Designing a minibinder for a Fis family transcriptional regulator from Marinomonas

Target sequence: MVESSREVTLPACSSLLCIFMKKSDKKIDNALRSALTNVCEAALGKVDGFVWLTHVVNYNAFPNSLKIICVFETDEALANAIGAKQDDFFYLLINRELSAVNIQLNKLRQQVGFDTEEACERSHGGKWNERLAKLQPSMKLH

Starting binder sequence: SEEEEEKAARALAILAGVPESEFEELLPELRAVYRLVKSGMDIHQLDLRILKARFEGKERFAELLERYRAIAERRAREAQ

A model of the two together, with the target as the first chain:
């Protein structure tokens, strides 16, 4: 089959491609990514069941458009963390790391949510791009 | 399907420069890479997954993700 190697292109790879951004937005994006990497690194090993975090943002409405989602492996792990007040750890850590790069969130606790790989698998087959495209899943337990 | 996943994992292995002699041994890790790619990640999200993999001591998985990251970064630059 002459064309089979071309069909190996990675369709999800298009979401990894850099979209054209204004120079000022690229600076903010780099700083935001650095801060969130520090958050992720500090939370690993301190919060059982935490896996990674992700975010969505629209730089035309930044910083209020920024949503950060802290992802746990399972619903049970997240519930245990919330019961242990570990959501407060994430709020403090995120605020500290964003402040270090001069990003201030007006409604931090509304802009930080929590979710699970288990829930994403159940509802979206593990496709985080689809789950994040919807406005909301508010990921916090009430 | 599992068959589609295996075919895609083998294709990722070719793109990442994994020798064919290592395919069967690395197939579980390659499947995991494919699932992450299919989930729709940007380069930063990929970096956070690499951080997690290294934290868990999954060095083969982290290495495969880094190879894929290099491909994704090159494609992102070429798209500009």

All structures and binding changes here are a model's predictions, not measurements.

1. Problem: In a loop of the starting binder, our first reference, S39 makes backbone hydrogen bonds with target W128 and N129, and D42 grazes target S15. Does S39G+D42L reduce the binder's predicted hold on the target? Solution: No, the predicted hold becomes firmer, and this variant becomes the reference. G39 only brushes target K127, and L42 brushes target A12 and N129. Binder Q45 gains a hydrogen bond to target N129, and binder R75 meets target L10. Binder H44 gains contact with target H55 but loses hydrogen bonds to target R33 and T37. A more flexible, less charged loop may let neighbouring helix 3 settle differently, though neither mutation can be credited alone.

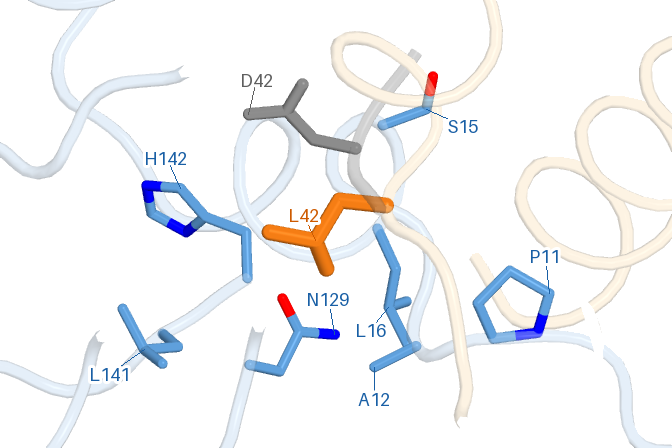
D42L, with the old side chain gray, the new one orange, and target residues including A12, S15 and N129 blue. The close-ups each come from a single predicted structure, whose polar contacts are dashed; the discussion ignores those that don't recur across predictions.

2. Problem: In binder helix 1, L12 has no stable target contact and L15 rests against target L10, while A76 in helix 4 grazes target L16. Does L12K+L15M+A76G represent an improvement in predicted binding? Solution: No, a regression is predicted, and the reference stays. None of the new residues keeps a stable contact. The binder shifts, restoring H44's hydrogen bonds but breaking Q45's bond to target N129 and bringing binder K38 near target K127. Lost hydrophobic packing and repulsion between the lysines may both contribute.

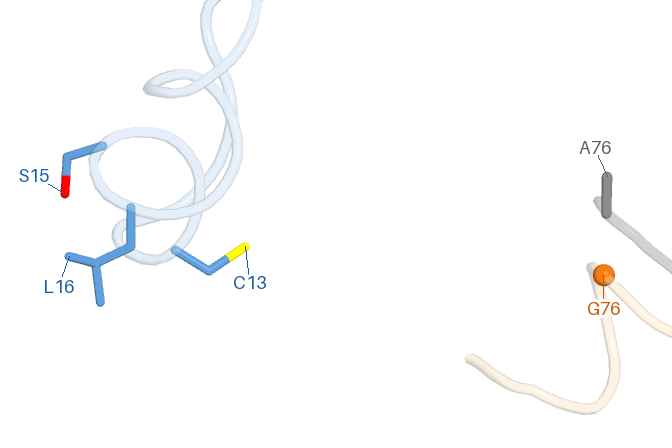
A76G beside target C13, S15 and L16.

3. Problem: Binder A11 in helix 1 lightly touches target V8, and H44 in helix 3 lies against target R33 and H55. Say whether A11S+H44R raises predicted binding. Solution: It doesn't; it lowers predicted binding sharply, and the variant cannot be placed reliably on the target. A long, positive arginine may sit poorly beside target R33, although the serine could also matter.

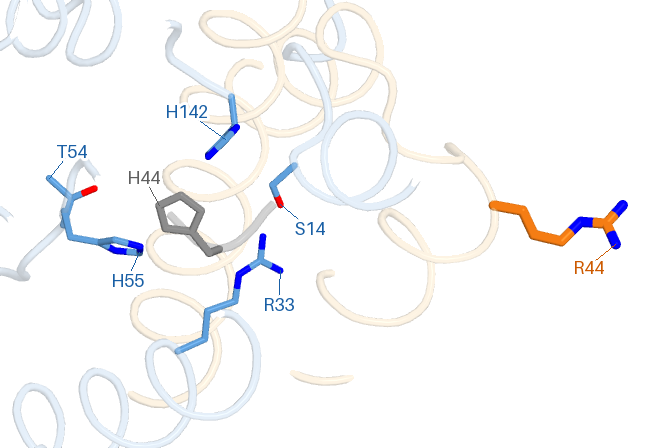
H44R overlaid on the reference pose, near target R33, T54 and H55.

4. Problem: E29 in binder helix 2 makes no lasting contact with the target. Does E29D weaken the predicted hold? Solution: Yes, the predicted hold is greatly reduced, and no dependable binding arrangement emerges. Aspartate keeps the charge and is just one carbon shorter. The contacts do not explain this loss.

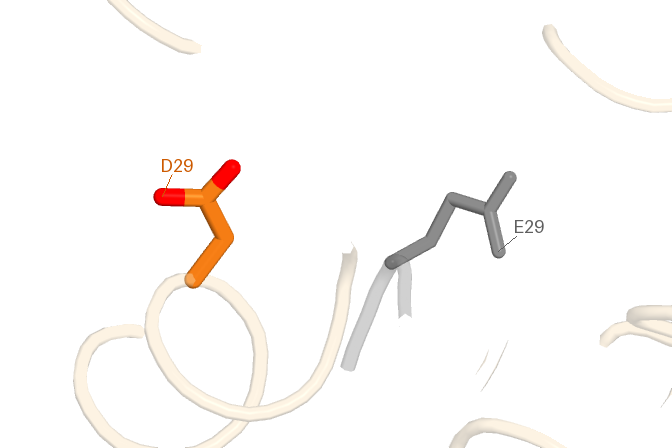
E29D overlaid on the reference pose, with no target residue close enough to draw.

5. Problem: In binder helix 3, I43 touches target C13, and R49 lies against target W52 while forming a salt bridge with target E117. Y68 in binder helix 4 contacts target L10 and P11. Is I43M+R49K+Y68M a predicted improvement in binding? Solution: No, it is a large predicted regression, with the binder's position left uncertain. Lysine keeps the positive charge but lacks arginine's flat guanidinium group, which may suit a tryptophan and a glutamate together. Either methionine could also disturb packing.

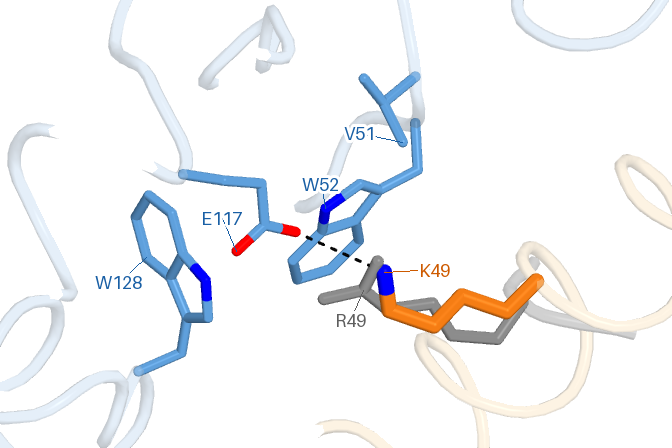
R49K with target V51, W52, E117 and W128.

6. Problem: L48 in binder helix 3 nestles against target T37, C40 and L53. In binder helix 4, A72 and A76 graze target C13 and L16, respectively. Say whether L48I+A72M+A76I raises predicted binding. Solution: It doesn't; predicted binding falls steeply, and no reliable complex is found. Isoleucine branches closer to the backbone than leucine, and both alanines give way to bulkier residues. Altered shape is a plausible cause, but the responsible position is unclear.

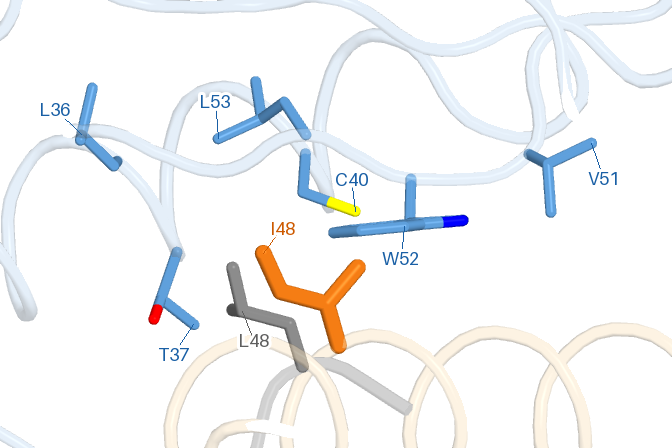
L48I among target T37, C40, W52 and L53.

7. Problem: Binder E29 in helix 2 and F61 in helix 4 have no stable target contacts, and binder A76 brushes target L16. Does E29D+F61L+A76E loosen the predicted hold? Solution: No, the predicted hold becomes firmer, and all three mutations enter the reference. None of the new residues consistently touches the target, but the binder shifts. Its loop residue K38 now forms a salt bridge with target E121, hydrogen bonds to the backbone of target G125 and rests on target G126. These gains may outweigh the lost contacts of binder H44 with target H55 and binder R75 with target L10. E29D is very unfavorable alone in variant 4, so its effect appears to depend on the accompanying mutations.

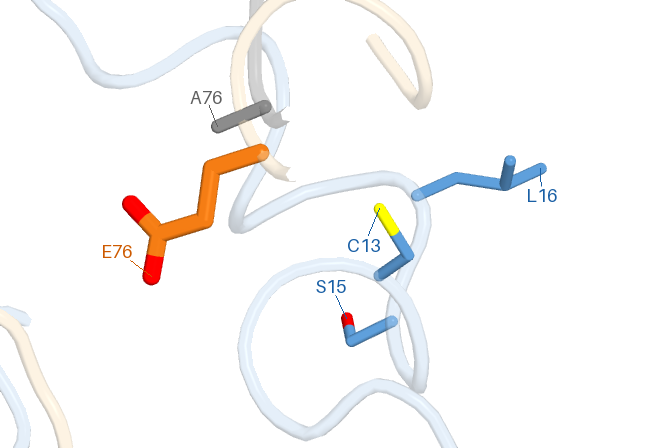
A76E beside target C13, S15 and L16.

8. Problem: Binder L48 sits against target T37, C40 and L53, and binder R49 engages target W52 and E117. Does L48I+R49V represent an improvement in predicted binding? Solution: No, a large regression is predicted. I48 keeps leucine's partners and adds target W52, whereas V49 loses both of arginine's. The binder shifts, and its K38 loses all its recent contacts. Binder H44 gains packing and a hydrogen bond with target H55, and binder D47 pairs with target R33, but these apparently cannot compensate. Losing the R49 and K38 salt bridges is a likely cause, although L48I, shared with variant 6, may contribute.

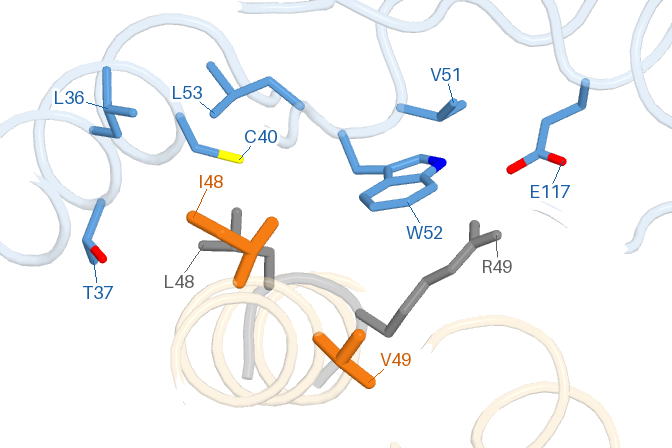
L48I+R49V with target T37, C40, W52, L53 and E117.

9. Problem: In the current reference, binder H44 lies against target R33 and hydrogen bonds to that residue's backbone and to target T37. Binder Q45 rests on target W52 and hydrogen bonds to target T54 and N129. Say whether H44K+Q45M raises predicted binding. Solution: It doesn't; it lowers predicted binding greatly, leaving no trustworthy placement. Methionine cannot reproduce glutamine's hydrogen bonds, and lysine brings positive charge toward target R33. Either could undo this polar patch.

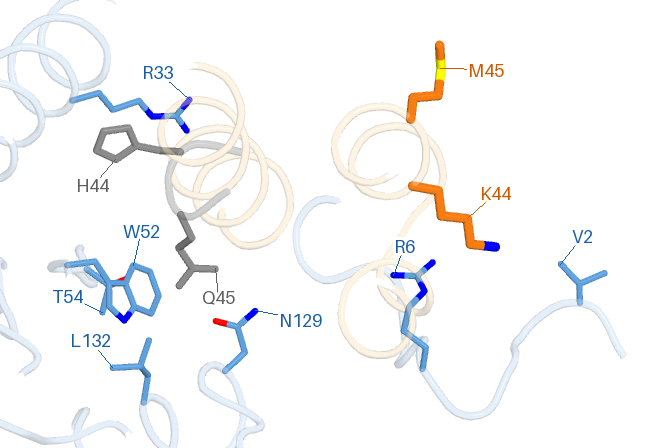
H44K+Q45M overlaid on the reference pose, near target R33, W52, T54 and N129.

10. Problem: V33 in binder helix 2 has no persistent target contact. Does V33L reduce how well the binder is predicted to hold on? Solution: Yes, the predicted hold is much reduced, and the model cannot settle on a complex. Interface contacts offer no explanation, though the larger side chain might disturb the binder's own packing.

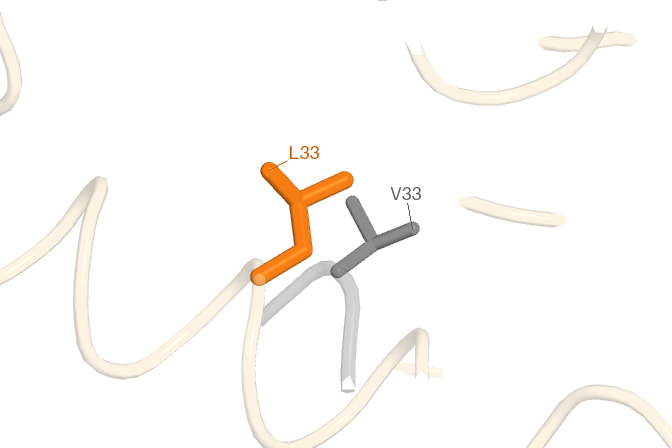
V33L overlaid on the reference pose, with no target residue near enough to show.

11. Problem: Binder K38 engages target E121, G125 and G126, while binder L48 fits against target T37, C40 and L53. Is K38T+L48M an improvement in predicted binding? Solution: No, it is a severe predicted regression, without a reliable bound position. Threonine is short and uncharged, so it cannot keep the salt bridge, and flexible methionine may fit less snugly than leucine. Their effects cannot be separated here.

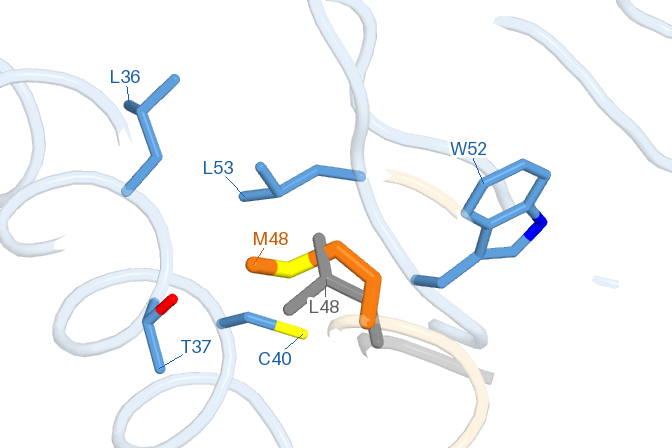
L48M among target T37, C40, W52 and L53.

12. Problem: Binder H44 hydrogen bonds to target R33 and T37, while binder Y68 now has no stable target contact. Say whether H44M+Y68F raises predicted binding. Solution: It doesn't; predicted binding drops far below the reference, and the binder's placement is unresolved. Methionine lacks histidine's hydrogen-bonding ring nitrogens, which may account for the loss, though removing the tyrosine hydroxyl could matter too.

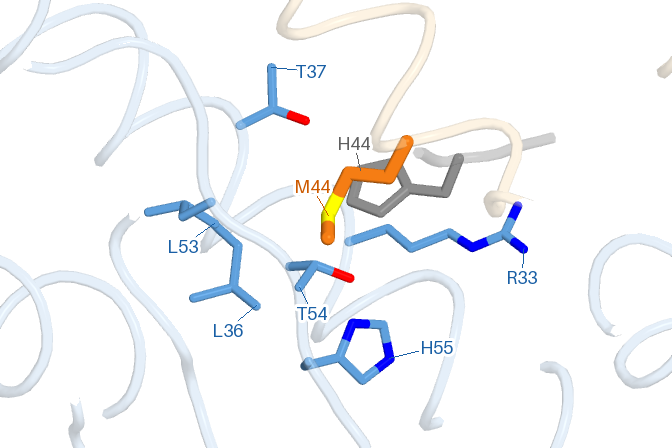
H44M near target R33, T37 and H55.

13. Problem: Binder H44 sits at target R33 and T37, K52 in helix 3 lies along target L44 and V51, and the binder's terminal Q80 grazes target I19. Does H44W+K52E+Q80M weaken the predicted hold? Solution: Yes, the predicted hold is far weaker, with no convincing complex. Tryptophan may be too bulky for histidine's site. Glutamate reverses lysine's charge and offers less hydrocarbon to its two hydrophobic partners. No single mutation can be blamed.

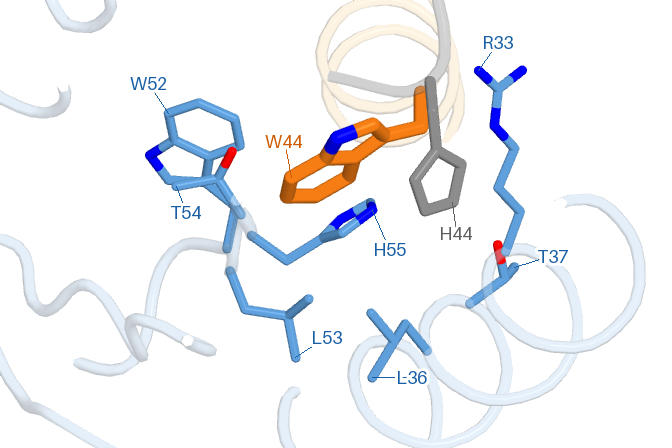
H44W overlaid on the reference pose, near target R33, T37 and H55.

14. Problem: Binder Q45 lies against target W52 and hydrogen bonds to target T54 and N129. Does Q45N represent an improvement in predicted binding? Solution: No, a large regression is predicted, and the binder has no dependable placement. Asparagine keeps the amide but is one carbon shorter. This single mutation suggests that the site needs reach as well as polarity.

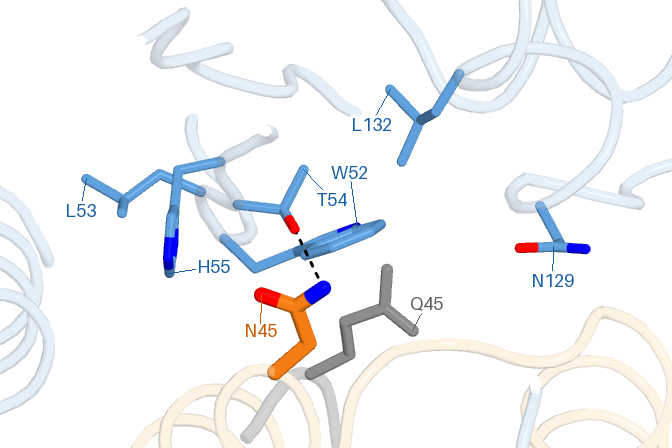
Q45N with target W52, T54 and N129.

15. Problem: Binder H44 contacts target R33 and T37, and one helical turn away, L48 contacts target T37, C40 and L53. Say whether H44Q+L48F raises predicted binding. Solution: It doesn't; it lowers predicted binding sharply, leaving the complex uncertain. Glutamine can hydrogen bond but lacks histidine's ring shape, and phenylalanine may crowd leucine's site. Either or both could be responsible.

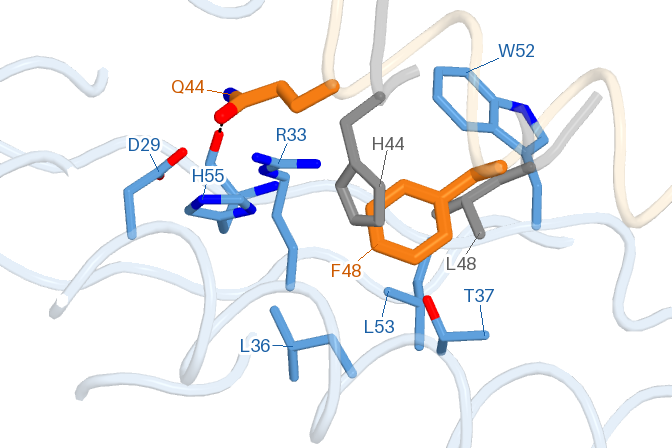
H44Q+L48F among target R33, T37, W52 and L53.

16. Problem: R75 in binder helix 4 no longer has a stable target contact in the reference. Does R75V reduce the predicted hold? Solution: Yes, the predicted hold is greatly reduced, and no reliable arrangement is found. The contacts do not account for this. Valine's low preference for helices is one possible factor.

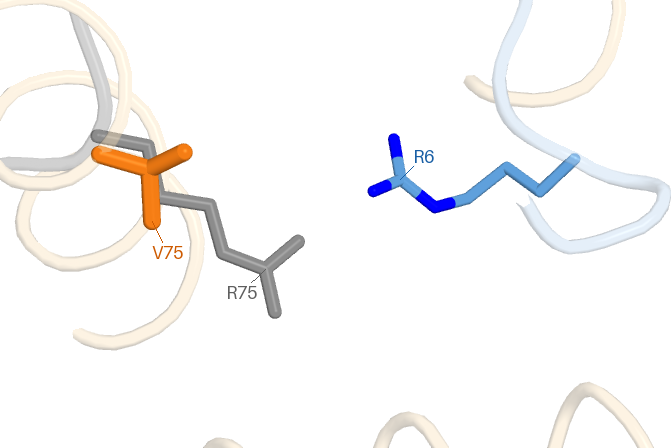
R75V overlaid on the reference pose, near target R6.

17. Problem: E56 in binder helix 3 makes no lasting target contact. Is E56D an improvement in predicted binding? Solution: Yes, an improvement is predicted, and this variant becomes the reference. D56 keeps the negative charge and likewise has no stable target partner, so the contacts leave the gain unexplained.

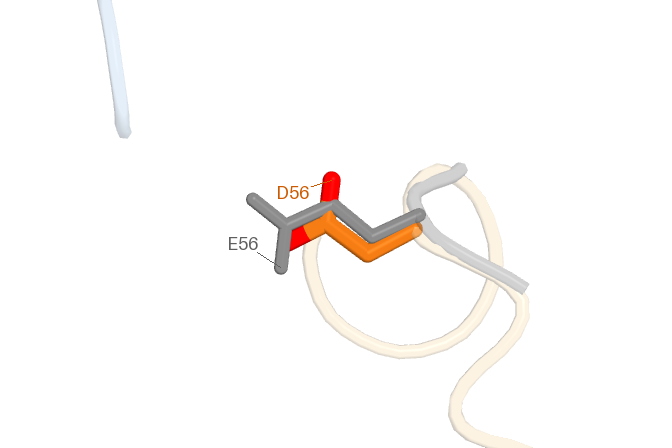
E56D, with no target residue close enough to draw.

Variant 17 is the best design overall. It carries E29D+S39G+D42L+E56D+F61L+A76E, has a confidently modelled interface, and is predicted to bind far better than the starting binder.

Final binder sequence: SEEEEEKAARALAILAGVPESEFEELLPDLRAVYRLVKGGMLIHQLDLRILKARFDGKERLAELLERYRAIAERREREAQ

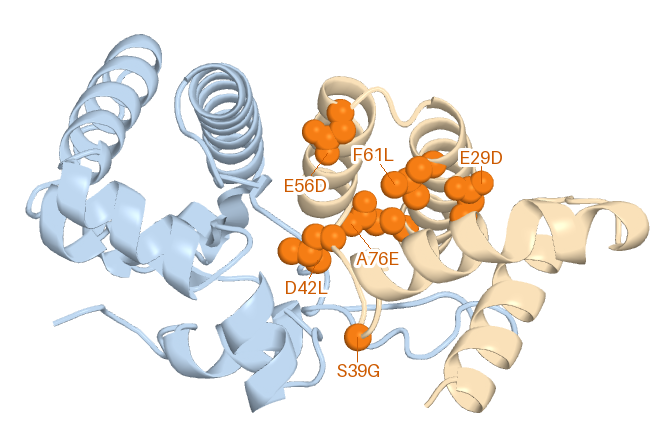
The whole final complex, with the target pale blue, the binder pale orange, and side chains that differ from the start as orange spheres.

The predictions favor a binder that preserves the contact face of helix 3. At its polar end, they favor histidine at 44 for hydrogen bonds to target R33 and T37, and glutamine at 45, long enough to reach target T54 and N129. Leucine at 48 fits against target T37, C40, W52 and L53, and arginine at 49 combines packing on target W52 with a salt bridge to target E117. Binder L51, K52 and F55 supply hydrocarbon surface around target L44. Of these positions, only 45 is mutated alone, and 51 and 55 are untested.

Beside that helix, the predictions favor a long, positive side chain at binder position 38, facing target E121. In the same loop, binder G40 hydrogen bonds to target N129 and binder M41 covers target W52 and W128. Binder L12 and Y34 add packing against target P11.

The predictions disfavor shortening binder Q45, along with every tested combination that replaces binder K38, H44, L48, R49 or K52. A lack of target contact does not make a position safe to change, as V33L and R75V show. Even so, the predicted gains all come from mutations in the loop before helix 3 or at positions with little target contact, with the main contact side chains left intact.